A lone cysteine sits on a helix at the heart of this binding site, offering a small, sulfur-bearing surface to nonpolar side chains. It belongs to our target, a DUF5678 domain-containing protein from an unclassified Leptolyngbya.

Target sequence: MSVSQERLNYPSAEVLAYMEQQAEEFEKMRSQLVKTHLGQYVWFESGQVLDADKDFEALAIRVCQEDENRPLFIKKVLLQDPHLIVRTPFR

The binder is a nanobody, and it starts as: QVQLQESGGGLVQAGGSLRLSCAVSGIIFSEAFLYWYRQAPGKQRELVAIITPSLTIKYADSAKGRFTISRDNTKNTVYLQMDNLKPEDTAVYYCNALYEGLKYWGQGTQVTVSS

Folding the sequences together gives this model.
């Protein structure tokens, strides 16, 4: 019945919605997170910091030790995100 | 679309060697964490090796001293050199990339080690 969604190399709508929700919840908590995690990367889910490290690679290795297919929201805690030159899809 | 394509599997006698390759497209390869996993029939998938963007490498105990992971960022390819192969190494080997919080999997390549 189900196509293997765990092996998508194209994120499902459910995965994209999950990541968007985590980004929104992270933003609501940013002012709190900077008090405790400024400069750290956090593995964040639904208002909770599940793990954190100032070394992104150390964090990523820890959270990816198991063969889990769940999406991982990891973000550096800053006062505001860096302003980047975003490639604009003008056509 | 992200694509991972493994190759290099096959049938080999115990004590032999194989080199697996995984070509990756659709991401910035140099920013990805690259993994090899394996899954034997009836068993859970297990980690074999990790290589990070900074070239930090970690191996599972079962792979240490026999397997070597490497990456070539100019070819967007990650490798697994497997030496002194044993029948217990028989499994489907999967390439995996972690990029921007998402995991991407290849279809796998069969490695069969005969005694």
């Amino acid at each position: 019945m189900s196509v293997s969604q765990e092996r998508l190399n194209y994120p499902s709508a459910e995965v994209l919605a999950y990541m968007e929700q985590q980004a929104e919840e992270f933003e609501k908590m940013r002012s709190q997170l900077v008090k405790t995690h400024l400069g750290q990367y956090v593995w964040f889910e639904s208002g909770q910091v599940l793990d954190a490290d100032k070394d992104f690679e150390a964090l990523a290795i820890r959270v990816c030790q198991e063969d889990e297919n769940r999406p991982l929201f990891i973000k550096k805690v800053l006062l505001q995100d860096p302003h980047l030159i975003v490639r604009t899809p003008f056509r | 679309q992200v694509q991972l394509q493994e190759s290099g599997g096959g049938l080999v006698q115990a004590g032999g060697s194989l080199r697996l390759s995984c070509a990756v497209s659709g991401i910035i390869f140099s920013e990805a964490f690259l993994y090899w996993y394996r899954q034997a029939p009836g068993k859970q998938r297990e980690l074999v090796a990790i290589i990070t963007p900074s070239l930090t490498i970690k191996y599972a105990d079962s792979a240490k001293g026999r397997f070597t992971i490497s990456r070539d960022n100019t070819k967007n390819t990650v490798y697994l050199q497997m030496d002194n192969l044993k029948p217990e190494d028989t499994a489907v080997y999967y390439c995996n990339a972690l990029y921007e919080g998402l995991k991407y999997w290849g279809q796998g390549t069969q490695v069969t080690v005969s005694s």

Every structure here is predicted, and every binding outcome is computed from those structures rather than measured. Numbering runs sequentially along each chain, with no antibody scheme.

At the outset, the binder's CDR1 and CDR2 meet the target helix bearing E57, I61 and that cysteine, C64. CDR3 and the framework also reach the target loops around N9 and E68. Each round makes swaps in the reference, the best binder so far.

## Round 1: Y35W and L98Y

Binder Y35 in CDR1 and L98 in CDR3 both rest against target C64. Is the Y35W, L98Y variant predicted to bind less well than the start?

No, better, and it becomes the reference. Both new rings keep target C64, while W35 extends to target I61 and Q65. Binder R45 also gains a salt bridge to target E68. Broader coverage of the helix may help, though neither swap can be credited alone.

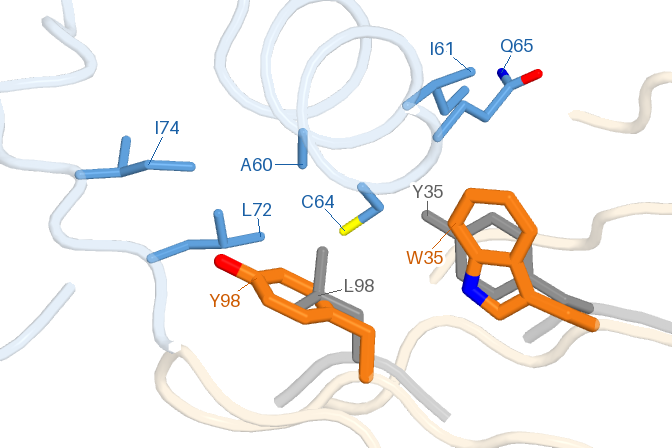
Y35W and L98Y near target I61, C64 and Q65, with old side chains gray, new ones orange and target residues blue. The close-ups each come from a single predicted structure, whose polar contacts are dashed; the description keeps to bonds found in a majority of the models.

## Round 2: I28T and Y104K

Binder I28 in CDR1 touches target R87, and Y104 in CDR3 lies against target N9. What's the predicted outcome of I28T with Y104K?

A reduction in binding. T28 has no lasting partner, K104 turns to target Y10, and binder V2 loses its backbone hydrogen bond to target N9. The tyrosine ring may have helped seat this loop.

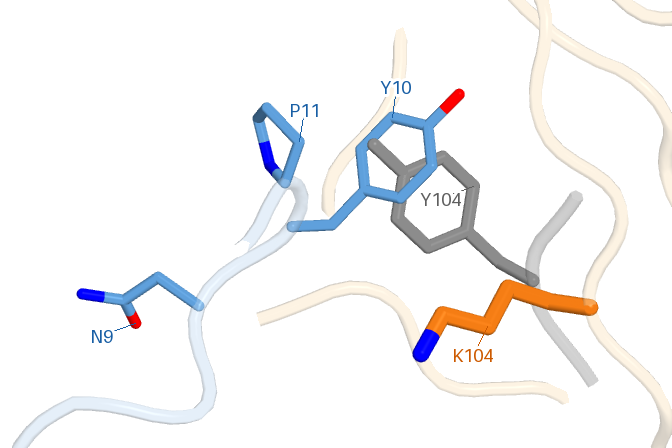
Y104K beside target N9, Y10 and P11.

## Round 3: I50F and K103Y

Binder I50 in CDR2 grazes target I61 and Q65, while K103 in CDR3 hydrogen-bonds to the target backbone at C64, D67 and E68. Tighter or looser after I50F and K103Y?

Far looser, by prediction. No reliable arrangement of the complex emerges, so we cannot read new contacts. Plausibly, tyrosine cannot replace a flexible, charged amine among backbone carbonyls, though the bulkier F50 could also interfere.

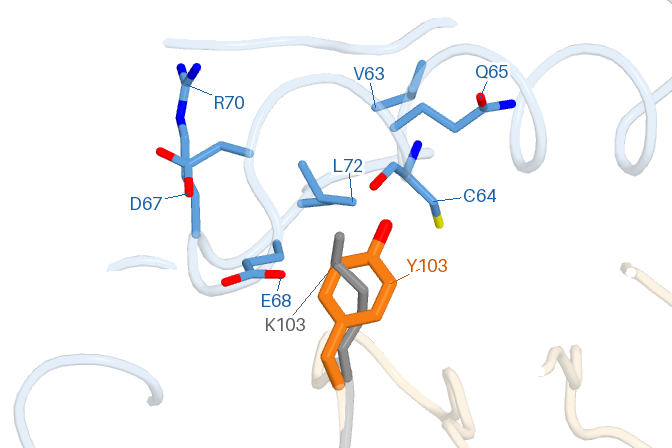
K103Y laid onto the reference pose, near target C64, D67 and E68.

## Round 4: I28V and T52N

Binder I28 touches target R87, and T52 in CDR2 hydrogen-bonds to target E57 while leaning on I61. Are I28V and T52N likely to strengthen binding?

No, they are predicted to weaken it greatly, again with no trustworthy pose. Asparagine can hydrogen-bond, but it lacks threonine's compact branched shape, which may matter against this helix.

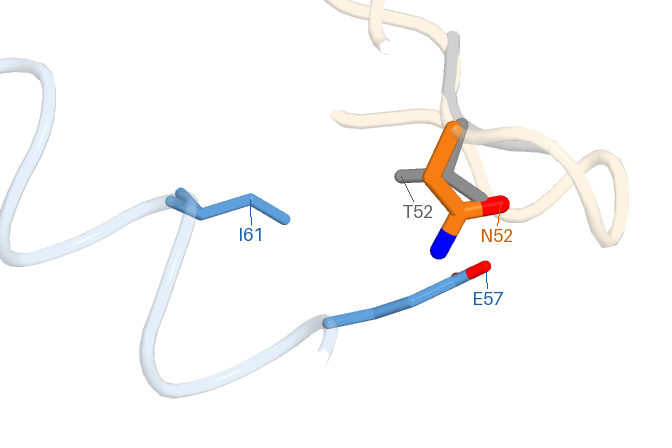
T52N laid onto the reference pose, beside target E57 and I61.

## Round 5: W35Y and P53R

Binder W35 spans target I61, C64 and Q65, and P53 in CDR2 just brushes target E57. Does the W35Y, P53R variant bind less well than the reference?

Yes, much less well in the prediction. Y35 retains only target C64, R53 reaches target F56, and binder R45 loses its salt bridge. Reduced coverage and the loss of proline's rigidity could both contribute.

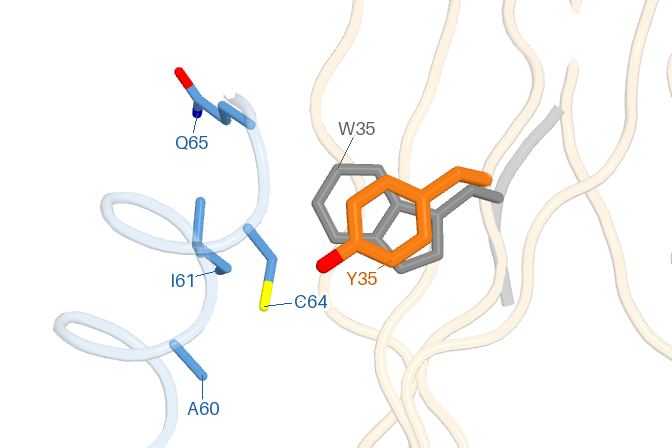
W35Y facing target I61, C64 and Q65.

## Round 6: K58H and Y104A

Binder K58 in CDR2 lies along target I61, and Y104 covers target N9. What happens to binding with K58H and Y104A?

A large predicted reduction. Neither new residue holds a contact, and binder V2 again loses its hydrogen bond to target N9. Both replacements seem too short to reach the old partners.

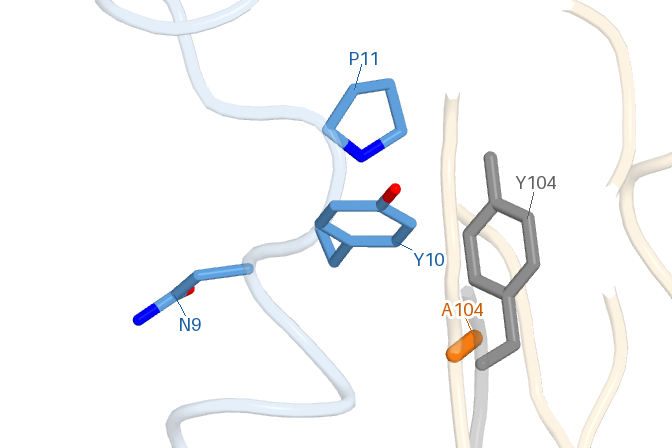
Y104A near target N9, Y10 and P11.

## Round 7: F33S and E100K

Binder F33 in CDR1 nestles among target F56, E57, A60 and I61, while E100 in CDR3 touches target T88. Tighter or looser after F33S and E100K?

Much looser, as computed. S33 gives up the whole patch, and K100 only skims target M19. A small polar serine probably leaves this largely hydrophobic surface uncovered, though the charge reversal may add to the cost.

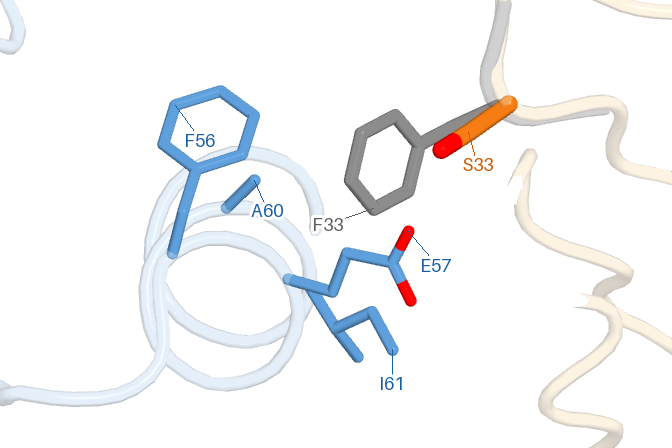
F33S opposite target F56, E57, A60 and I61.

## Round 8: Y99W and Y104S

In the binder's CDR3, Y99 has no regular partner and Y104 meets target N9. Are Y99W and Y104S likely to strengthen binding?

No, weaker binding is predicted. W99 stays unengaged, S104 hardly reaches target N9, and binder R45 loses its salt bridge. Lysine, alanine and serine at binder position 104 have all accompanied losses, suggesting that the ring is useful.

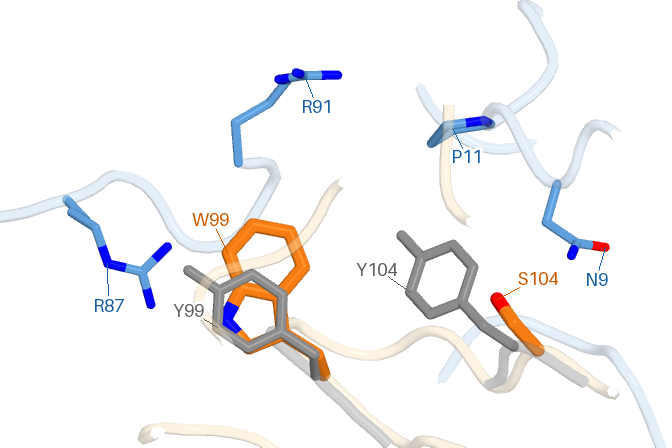
Y104S and Y99W with target N9, P11, R87 and R91.

## Round 9: T52V and L102V

Binder T52 hydrogen-bonds to target E57, and L102 in CDR3 fits against target P11, V15 and P71. Does the T52V, L102V variant bind less well?

Yes, less well as modelled. V52 still touches target E57 and I61 but loses the hydrogen bond, and V102 merely grazes target V15. Valine mimics threonine's shape, so the missing hydroxyl is one suspect, and V102's shorter reach is another.

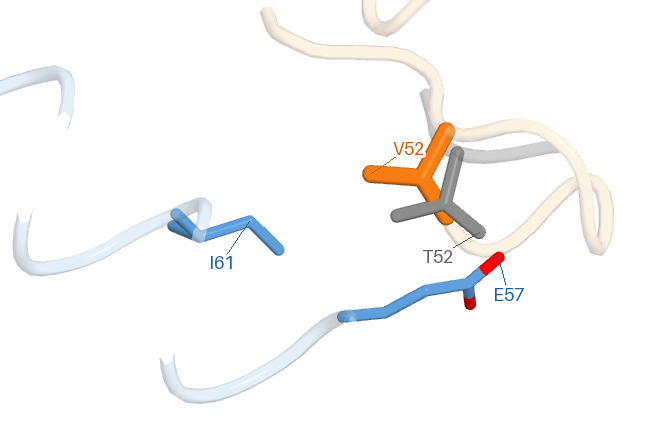
T52V against target E57 and I61.

## Round 10: F33Y and S54T

Binder F33 covers target F56, E57, A60 and I61, while S54 in CDR2 hydrogen-bonds to E57 through both backbone and side chain. What's the outcome of F33Y with S54T?

A reduction in predicted binding. Y33 loses target I61 and T54 loses the backbone bond, although binder T56 gains a bond to target E57. The added bulk may disturb a close fit.

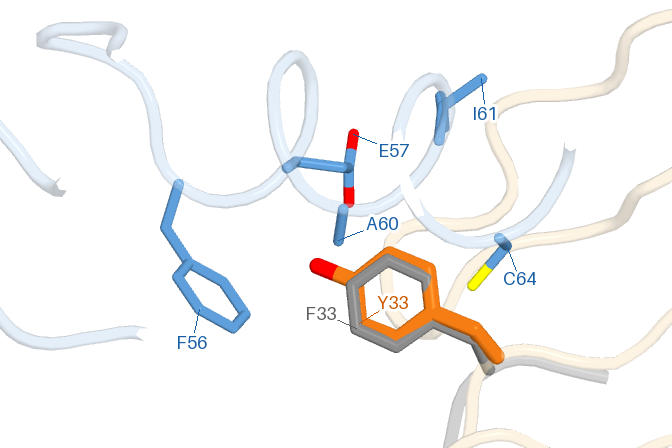
F33Y near target F56, E57, A60 and I61.

## Round 11: E31Q and W35M

Binder E31 in CDR1 brushes target R91, and W35 spans target I61, C64 and Q65. Tighter or looser after E31Q and W35M?

Tighter, by prediction, and both swaps join Y98 in the new reference. Q31 has no stable partner and M35 touches only target C64. However, binder Y37 now hydrogen-bonds to that cysteine's backbone, and binder L47 meets target Q65. Flexible methionine may let the framework settle closer, so coverage by one side chain seems not to be the whole story. Q31 could contribute too.

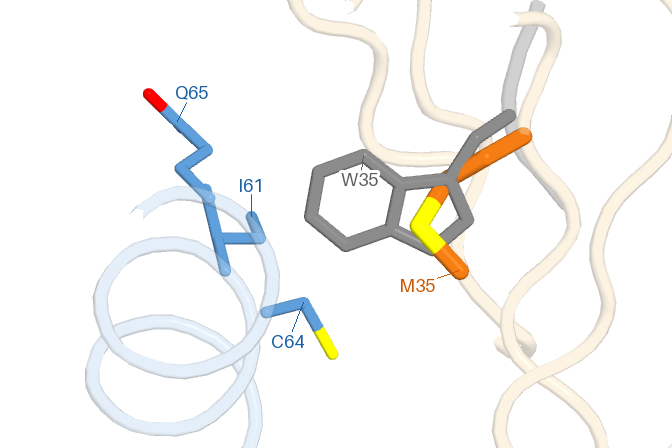
W35M beside target I61, C64 and Q65.

## Round 12: Y98H and G101M

Binder Y98 now touches target C64 and L72, and G101 in CDR3 pairs backbone to backbone with L72. Are Y98H and G101M likely to strengthen binding?

No, a steep drop is predicted. H98 keeps both partners, while M101 trades the hydrogen bond for contact with target F73. Binder V2 and L102 let go of target N9 and V15, respectively, hinting at a disturbance beyond the swapped positions.

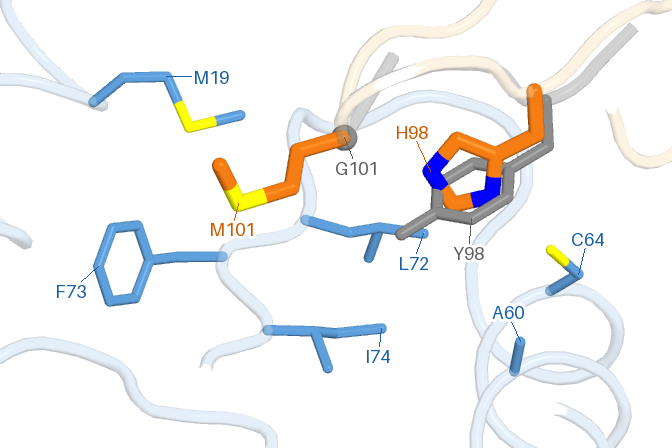
Y98H and G101M among target C64, L72, F73 and I74.

## Round 13: F33Y and P53H

Binder F33 sits against target F56, E57 and A60, with P53 at the fringe of E57. Does the F33Y, P53H variant bind less well than the reference?

Yes, that is the prediction. Y33 loses target F56, H53 stays marginal, and binder S54 loses its backbone bond to target E57. Both rounds with Y33 shrink the ring's footprint, so its hydroxyl may be hard to accommodate.

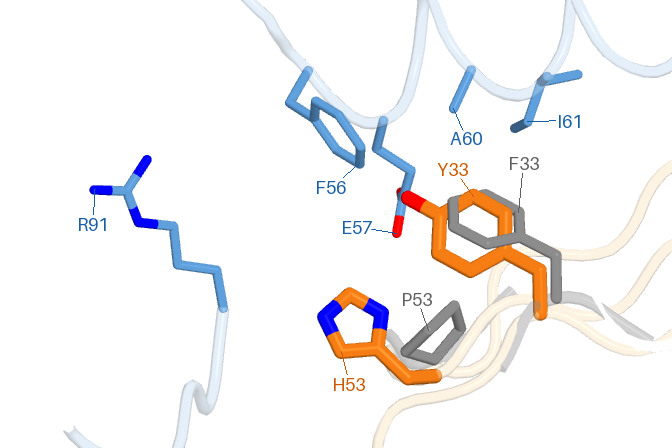
F33Y and P53H near target F56, E57 and A60.

## Round 14: F33P and K103L

Binder F33 covers that same patch, and K103 hydrogen-bonds to the backbone of target C64. What do F33P and K103L do to binding?

They bring a large predicted reduction, and the binder changes position. P33 keeps only target F56, while L103 moves to target L72. Proline lacks the broad aromatic face and leucine's side chain cannot hydrogen-bond, so both anchors are probably compromised.

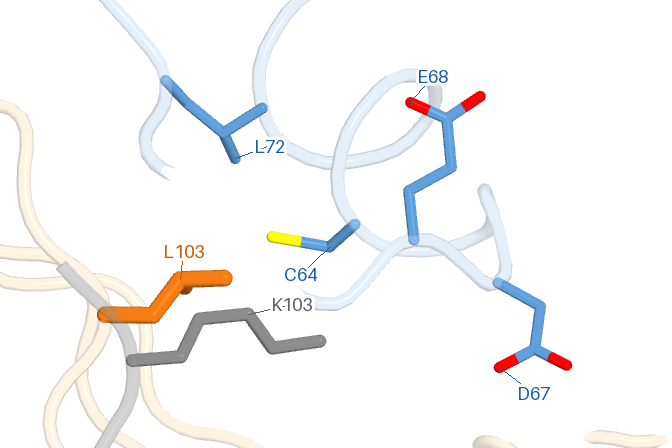
K103L near target C64, E68 and L72.

## Round 15: T52I and Y98R

Binder T52 engages target E57 and I61, and Y98 rests on target C64 and L72. Tighter or looser after T52I and Y98R?

Far looser in the model. I52 loses the hydrogen bond and target I61, while R98 adds bonds to the target backbone at C64, E66 and E68. The binder moves, separating its V2 from target N9 and its F33 from target F56. The new hydrogen bonds apparently cannot repay that disruption.

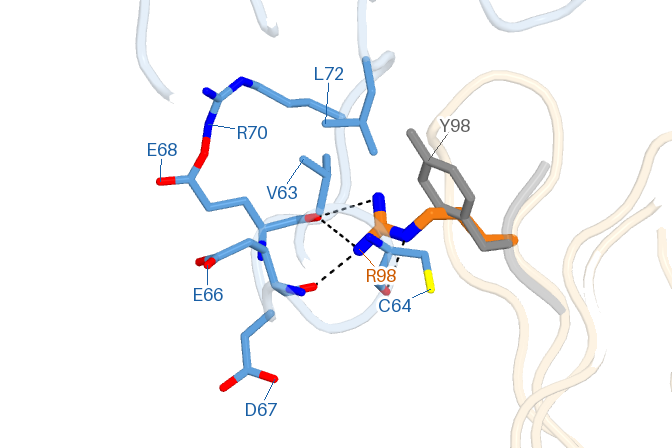
Y98R near target C64, E66 and E68, with the old binder laid onto the new pose.

## Round 16: I50L and Y98P

Binder I50 now presses against target I61 and Q65, and Y98 against target C64 and L72. Are I50L and Y98P likely to strengthen binding?

No, they are expected to weaken it. The binder sits differently, with L50 retaining only target I61 and P98 only target C64. Proline may distort the base of CDR3, and leucine's different branching may cost a helix contact.

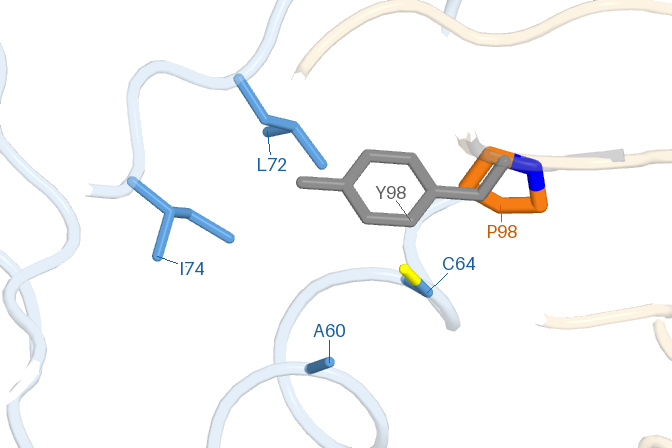
Y98P facing target A60, C64, L72 and I74.

## Round 17: P53R and G101S

Binder P53 skims target E57, and G101 makes its backbone bond to target L72. Does the P53R, G101S variant bind less well?

Yes, predicted binding falls. R53 only brushes target F56 and E57, S101 exchanges the bond for contact with target F90, and binder Y98 leaves target C64 and L72. CDR3 seems to rearrange without enough compensation.

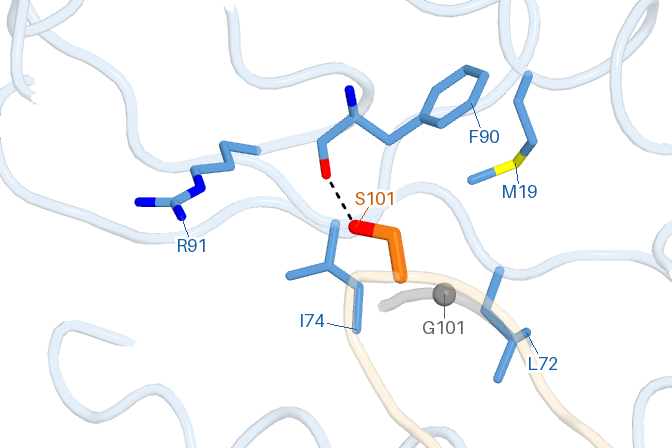
G101S with target M19, L72, I74 and F90.

## Round 18: P53R and T56S

In the binder's CDR2, P53 and T56 lightly touch target E57, and T56 also grazes target I61. What's the outcome of P53R with T56S?

A reduction in computed binding. R53 reaches target F56, S56 remains peripheral, and binder W105 loses its backbone bond to target N9. The local contacts don't explain the result, but every variant lacking P53 has fared worse, so proline may hold CDR2 in shape.

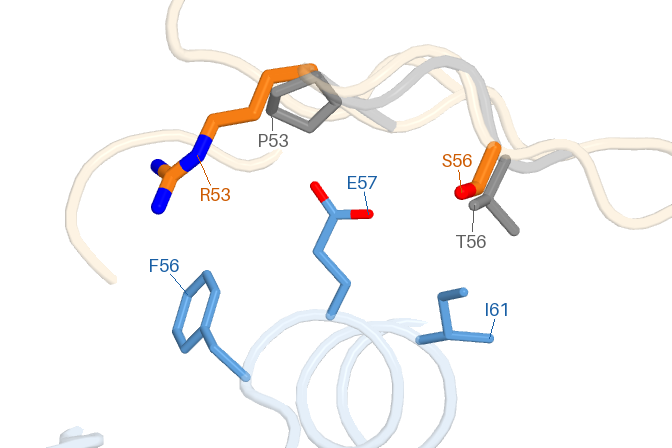
P53R and T56S beside target F56, E57 and I61.

## Round 19: Y98L and G101L

Binder Y98 lies against target C64 and L72, and G101 holds the backbone of L72. Tighter or looser after Y98L and G101L?

Tighter, the prediction says, and this becomes the reference. L98 scarcely reaches those partners. L101 gives up the backbone bond, as methionine and serine did, but settles against target M19, F56 and I74. Covering that hydrophobic cluster probably outweighs the lost bond. The smaller L98 may make room, though the swaps are not tested apart.

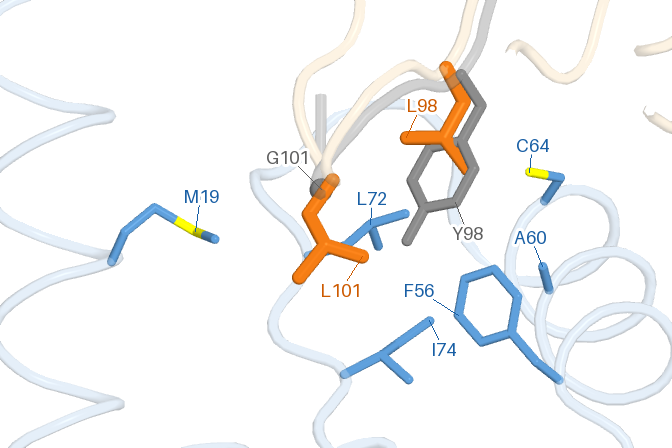
G101L and Y98L among target M19, F56, C64, L72 and I74.

The best design overall comes from round 19: QVQLQESGGGLVQAGGSLRLSCAVSGIIFSQAFLMWYRQAPGKQRELVAIITPSLTIKYADSAKGRFTISRDNTKNTVYLQMDNLKPEDTAVYYCNALYELLKYWGQGTQVTVSS

It differs from the start by E31Q, Y35M and G101L, since binder position 98 has returned to leucine. Its predicted binding is far better than the start's, with moderate confidence in the modelled interface.

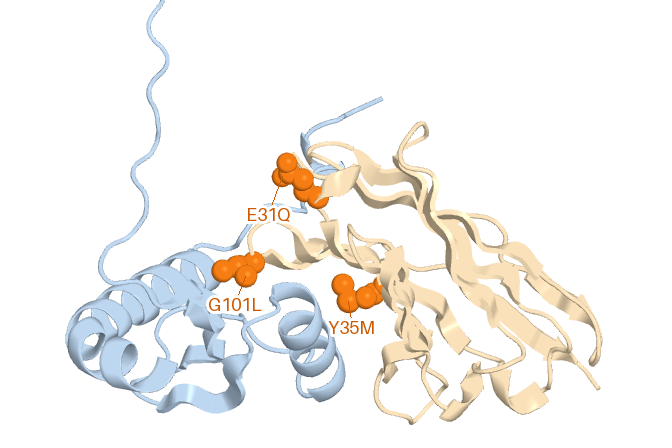
The whole final complex, with the target pale blue, the binder pale orange and the side chains from E31Q, Y35M and G101L as orange spheres.

So what does this target want? Because the swaps come in pairs, preferences at single positions remain inferences. The predictions favor fitted nonpolar side chains: binder F33 over target F56 and A60, binder M35 and I50 against target C64, and binder L101, accompanied by L98, on target M19, F56 and I74.

Around that core, they favor small hydroxyl side chains, binder T52 and S54, for target E57, with binder P53 between them. They also favor keeping the amine of binder K103 for the target backbone near E68, the ring of binder Y104 for target N9, and the reach of binder L102 and K58 for target P11 and I61, respectively.

On the binder, the predictions argue against shrinking F33 or Y104, adding a hydroxyl to F33, removing the hydroxyl of T52, replacing P53 or K103, and putting histidine, arginine or proline at position 98. They give little reason to chase extra hydrogen bonds at the expense of the existing fit.